Edits to a minibinder against a Bacillota biotin/lipoyl-binding protein

The target is a biotin/lipoyl-binding protein from a Bacillota bacterium.

Target sequence: MTLYKVTIEDRVYEVKVEEIETKGAVKTEAVTKETPKTSATQTETVDGTPVPAPLAGTVLSVKVKVGDKVSAGDVLLSLEALKLENEIVSPVAGTVAQIVSTGESVAANQVIAIIN

Starting binder sequence: SRKMAFFRLLIRELKKRIDLTYTEMFYYFTLYINEDIVMYLLPRKGDRLRVILISKKSGKGFAVEFPPPEEHMEKVAAAIASIIIKRLRELENQ

None of these binders has been made or assayed, so all structures and effects on binding are predictions.

The first mutant carries Y28G and V76L and is predicted to bind worse than the starting binder, which remains the parent sequence. Binder Y28 lies against target A53 and P54 and hydrogen bonds to the A53 backbone and N109. Glycine keeps none of this, and the neighboring Y27 also loses its packing against target V51 and P52. L76 meets target I8 and Y13 just as valine does, so the missing ring is the likelier cause, although the edits are not separated.

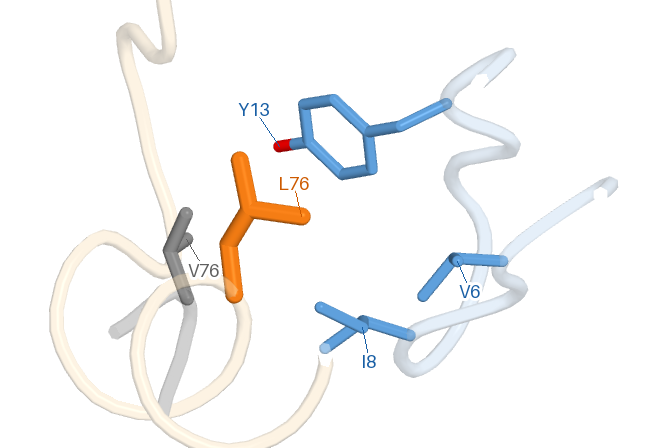
V76L with target V6, I8 and Y13; in the close-ups, the old side chain is gray, the new one orange and target residues blue. The close-ups each come from a single predicted structure, whose polar contacts are dashed; some don't hold up in repeat predictions, and the text doesn't count them.

With R44Q and A63V, predicted affinity increases, and this mutant becomes the parent sequence. Position 63 sits in the binder strand that pairs with a target strand. Valine keeps the backbone hydrogen bond to target E18 and adds nonpolar contact with target I20 and L84. Q44 gives up arginine's salt bridge to target E87 and only grazes that region. The added packing is a plausible source of the gain, but neither edit is tried alone.

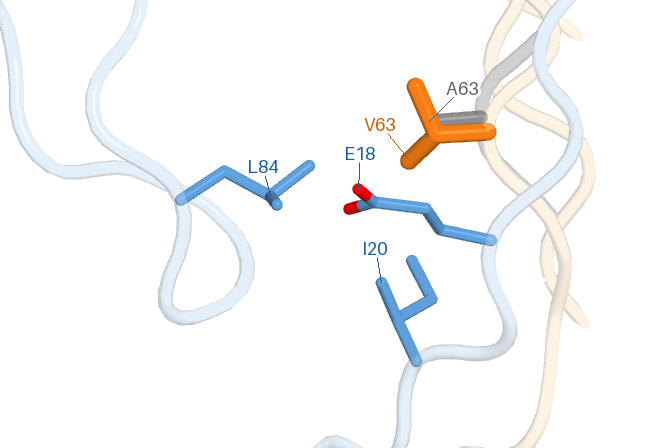
A63V with target E18, I20 and L84.

The mutant with E65H and K75R is less likely to bind, by the model, and is dropped. H65 retains the strand pairing with target K16 and adds contact with that residue, while R75, like lysine, touches target I8 and forms a salt bridge with E9. These contacts do not explain the decline, though removing a negative charge near target K16 may contribute.

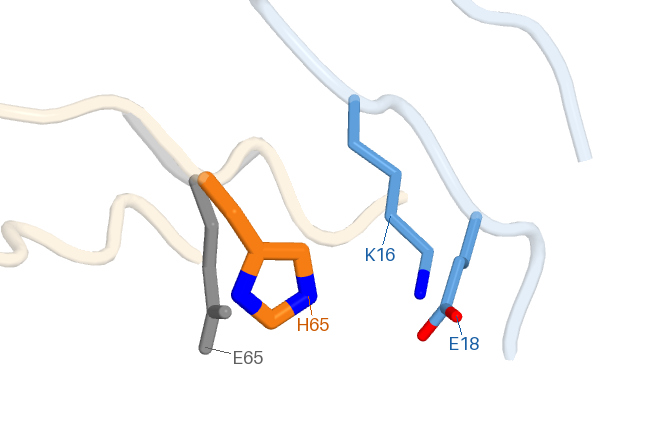
E65H with target K16 and E18.

F26T alone is predicted to bind better and is carried forward. In this binder loop, phenylalanine rests against target T49, P91 and V92, whereas threonine keeps only the P91 contact. Lost contact does not account for a gain; perhaps the smaller, more polar side chain lets the loop settle more easily.

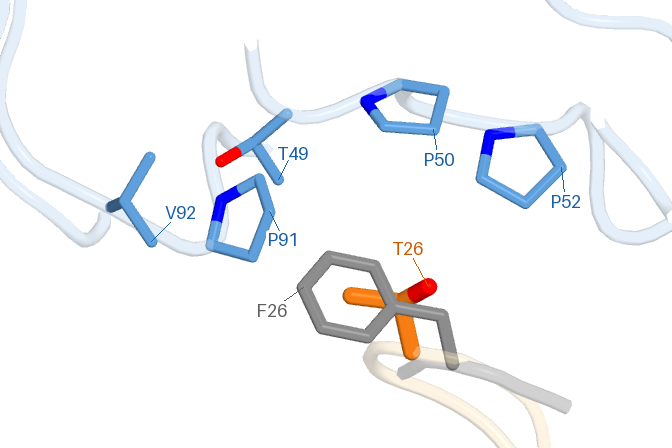
F26T with target T49, P50, P52, P91 and V92.

K57R with R87H leaves predicted affinity about the same, and the parent sequence stays. Neither residue at binder position 57 holds a steady contact with the target. In the second helix, R87 hydrogen bonds to target T2 and Y4 and lies against V17. Histidine loses the T2 bond but keeps the rest and packs against Y4, suggesting that another hydrogen-bonding side chain can serve here.

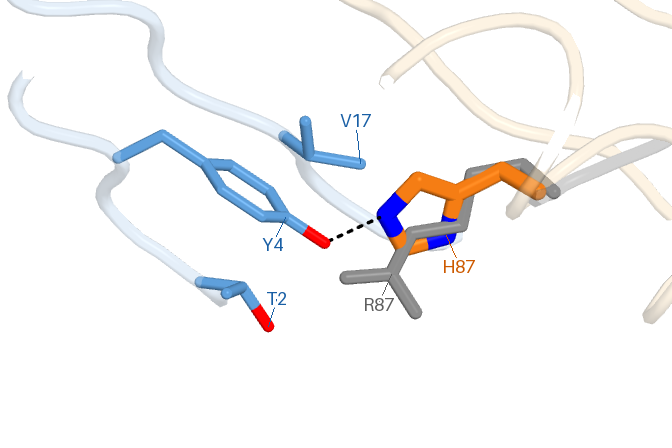
R87H with target T2, Y4 and V17.

Combining Y32Q and V63R gives a mutant that is predicted to bind far worse and is discarded. Binder position 32 has no stable target contact before or after. R63 keeps the backbone bond to target E18 and the L84 contact, and gains a salt bridge to E18, but no longer touches I20. A long, charged side chain probably suits this nonpolar patch poorly, although Y32Q could also disturb the binder's own fold.

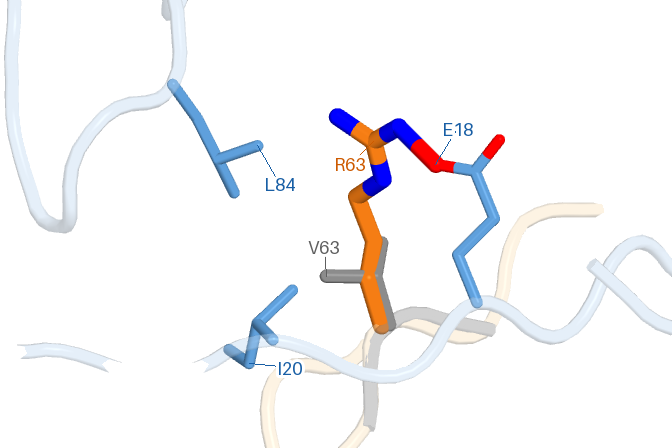
V63R with target E18, I20 and L84.

Predicted affinity decreases with M4K and Q44G, so neither is kept. Position 4, in the binder's first helix, has no steady target contact with either residue. In the current parent sequence, Q44 is modelled with a hydrogen bond to the backbone of target E87, which glycine lacks. Binder L42, P43 and K45 also lose contact with target P54, V89 and V75, respectively. Glycine may loosen this strand, though an effect of M4K cannot be excluded.

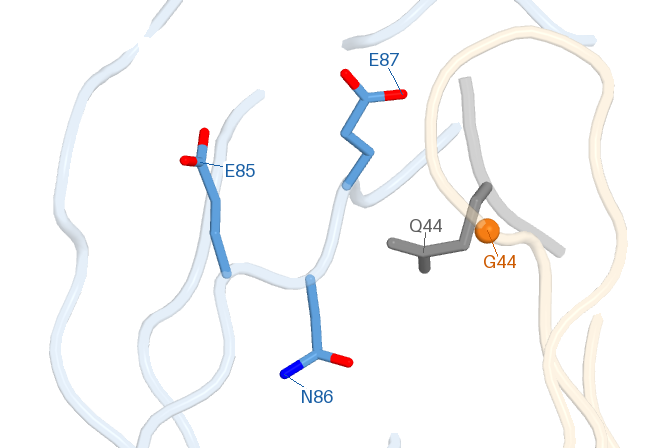
Q44G with target E85, N86 and E87.

The single edit K56Y makes the binder more likely to bind, by the model, and joins the parent sequence. The loop lysine touches target V31, whereas tyrosine lies against target L82, which binder I52 ceases to contact. An aromatic ring offers leucine a broad nonpolar face, which may explain the gain.

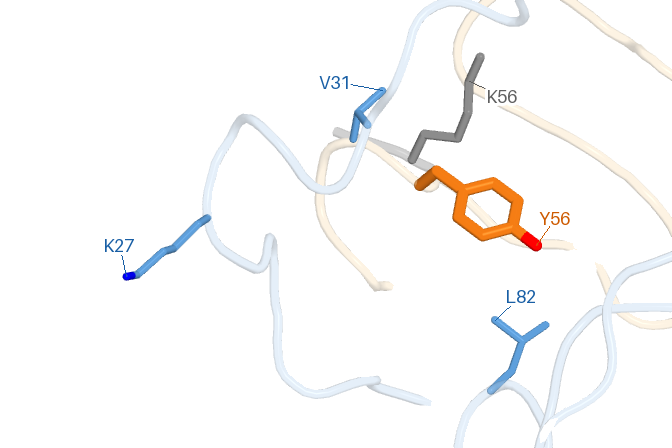
K56Y with target K27, V31 and L82.

For Y28F with K57R, predicted binding is essentially unchanged, and the edits are not adopted. F28 still covers target P52, A53 and P54 but has no hydroxyl, and the hydrogen bonds to A53 and N109 disappear. Binder Y27 loses contact with target P91, and R57 has no lasting contact. The ring thus appears to matter more than its hydrogen bonds.

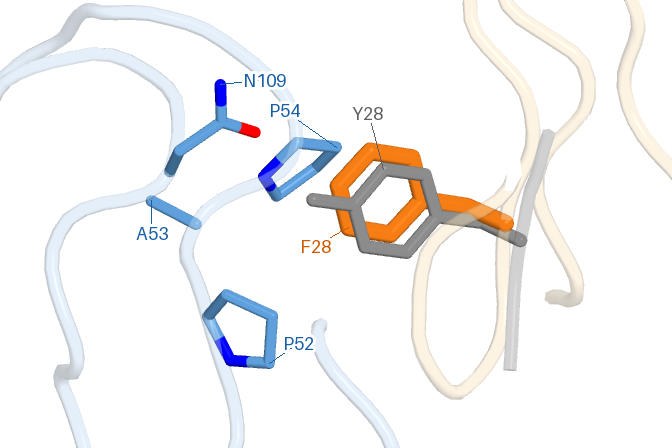
Y28F with target P52, A53, P54 and N109.

A mutant carrying V38D and K57R is about as likely to bind as the parent sequence, by the model, and does not replace it. Binder V38 has no steady target contact, whereas aspartate forms a salt bridge with target K27; R57 again engages nothing. Other contacts shift, with binder Y40 leaving target L82, for example. These losses may offset the new bridge, or the bridge may be worth little.

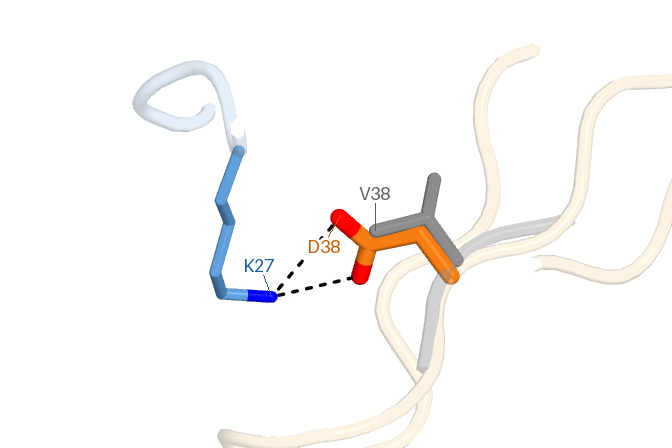
V38D with target K27.

With Y28L and G61A, predicted affinity decreases sharply, and the mutant is set aside. L28 touches only target P54, losing P52, A53 and the hydrogen bonds, while binder Y27 comes away from target P52 and P91. A61 keeps the backbone bond to target I20 and adds contact with it. Leucine may be a poor substitute for a flat ring against prolines, but the added methyl at 61 could also strain the strand pairing.

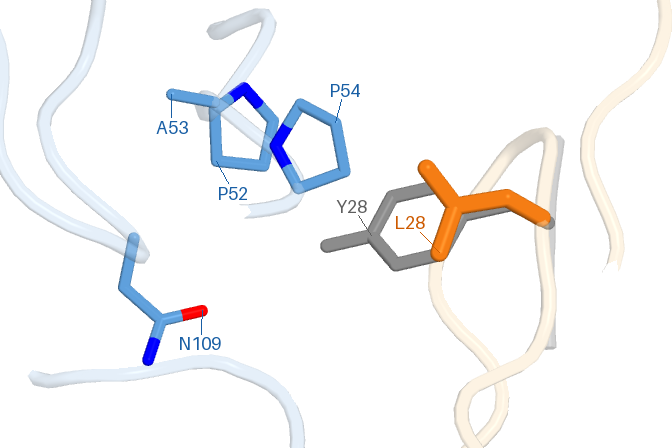
Y28L with target P52, A53, P54 and N109.

Y28F by itself is predicted to bind about as well as the parent sequence, which is retained. The ring again spans target P52, A53 and P54 without the hydrogen bonds, and binder Y27 again leaves target P91. With the edit isolated, the hydroxyl appears dispensable.

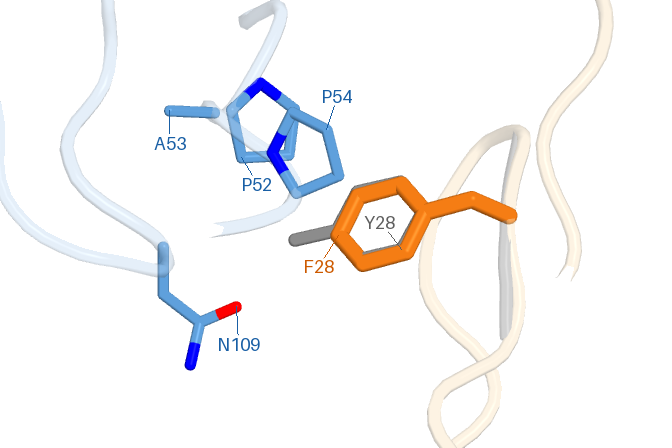
Y28F with target P52, A53, P54 and N109.

Pairing Y28F with S58T produces no clear change in predicted affinity, and neither edit is carried forward. F28 makes the same ring contacts as before, and neither serine nor threonine at binder loop position 58 steadily touches the target. A salt bridge appears between binder R48 and target E87, without evident benefit.

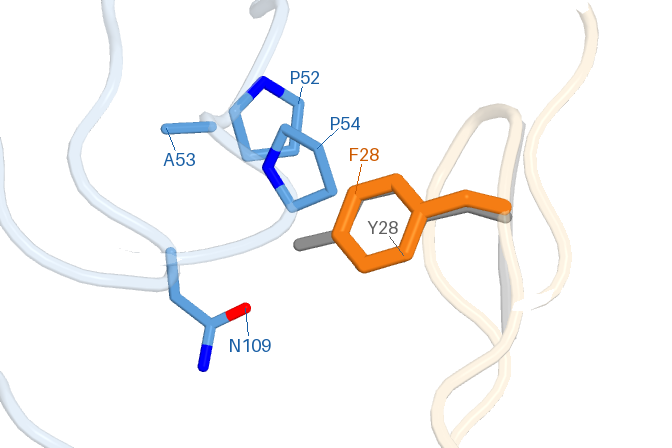
Y28F with target P52, A53, P54 and N109.

M25F is predicted to bind worse, so methionine stays. In the parent sequence, this loop residue touches both target P52 and N109, while phenylalanine reaches only N109. The flexible methionine chain probably fits between them better than a rigid ring.

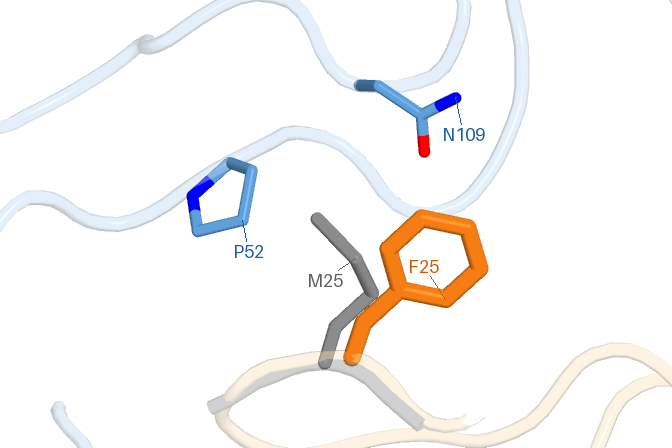
M25F with target P52 and N109.

By the model, the mutant with M25I and Q44F is less likely to bind, and it is not kept. I25 touches target P52 but not N109, so it too makes only part of methionine's contacts. F44 lies against the polar target residues N86 and E87 without glutamine's hydrogen bond. Binder K45 trades its backbone bond to target E87 for a salt bridge and loses target V75. Either edit could be responsible.

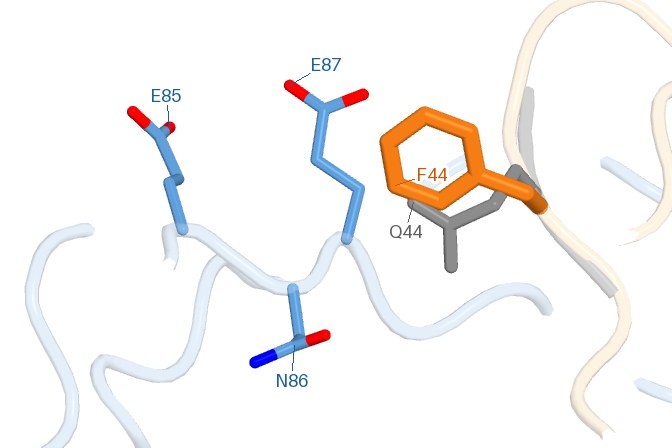
Q44F with target E85, N86 and E87.

E71Y has little effect on predicted affinity, and the parent sequence stands. The binder's loop glutamate forms a salt bridge with target R11. Tyrosine packs against that arginine instead and preserves the backbone hydrogen bond to target Y13, so the two ways of engaging R11 seem comparable.

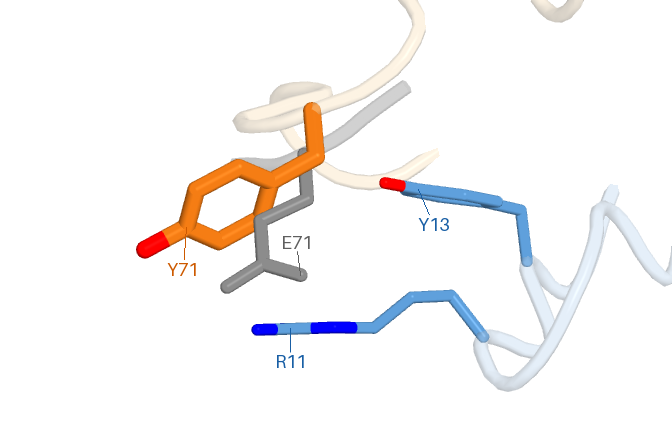
E71Y with target R11 and Y13.

The mutant bearing T26G and R87L is predicted to bind much worse and is dropped. L87 keeps the contact with target V17 but cannot hydrogen bond to T2 or Y4. T26 only brushes the target in the current parent sequence, as does glycine, yet nearby binder Y28 loses target P52 and its bond to N109. A more flexible loop and the loss of polar bonds at 87 may both contribute.

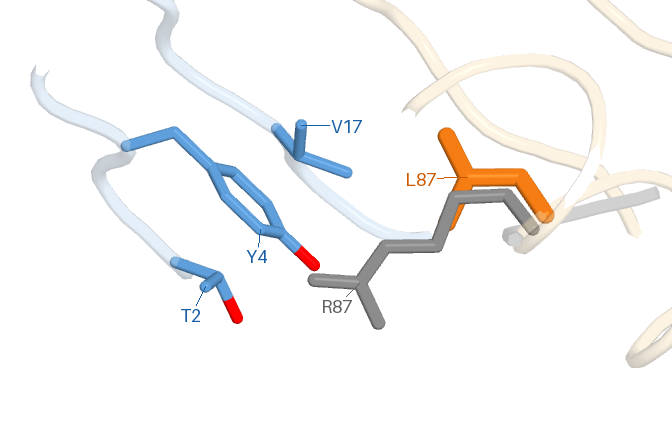
R87L with target T2, Y4 and V17.

The best design overall carries F26T, R44Q, K56Y and A63V. It is predicted to bind far better than the starting binder, and its interface is modelled with confidence.

Final binder sequence: SRKMAFFRLLIRELKKRIDLTYTEMTYYFTLYINEDIVMYLLPQKGDRLRVILISYKSGKGFVVEFPPPEEHMEKVAAAIASIIIKRLRELENQ

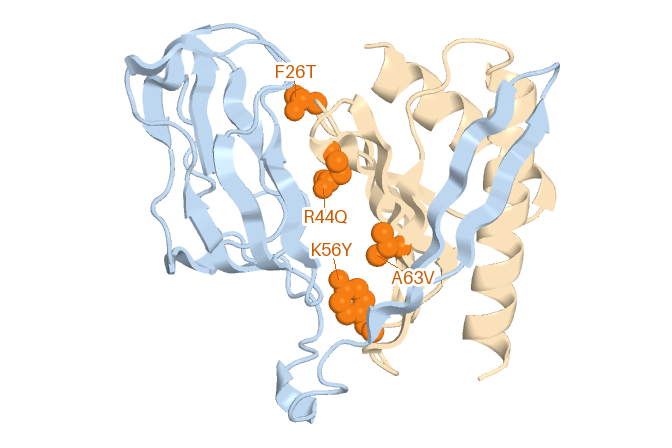
The final complex, with the target pale blue, the binder pale orange and side chains that differ from the start as orange spheres.

For this target, the predictions favor a binder strand, here G59 to E65, that pairs through its backbone with target K16 to T22. Nonpolar side chains flank this pairing: a compact valine at binder 63 against target I20 and L84, and tyrosine at 56 against target L82. Around target P52 to P54, the favored loop has flexible methionine at 25, threonine rather than phenylalanine at 26, and an aromatic ring at 28, with or without a hydroxyl. Binder Y27 and the helix residues V76 and I83 also pack against the target throughout the final model, though their individual worth is not established. Side chains that can hydrogen bond appear to suit position 44, near target E87, and position 87, near target T2 and Y4.

The predictions argue against phenylalanine at 25. With less certainty, because the edits come in pairs, they also disfavor arginine at 63, glycine or leucine at 28, glycine or phenylalanine at 44, and the combinations E65H with K75R and T26G with R87L. An added salt bridge is no assurance of better predicted binding.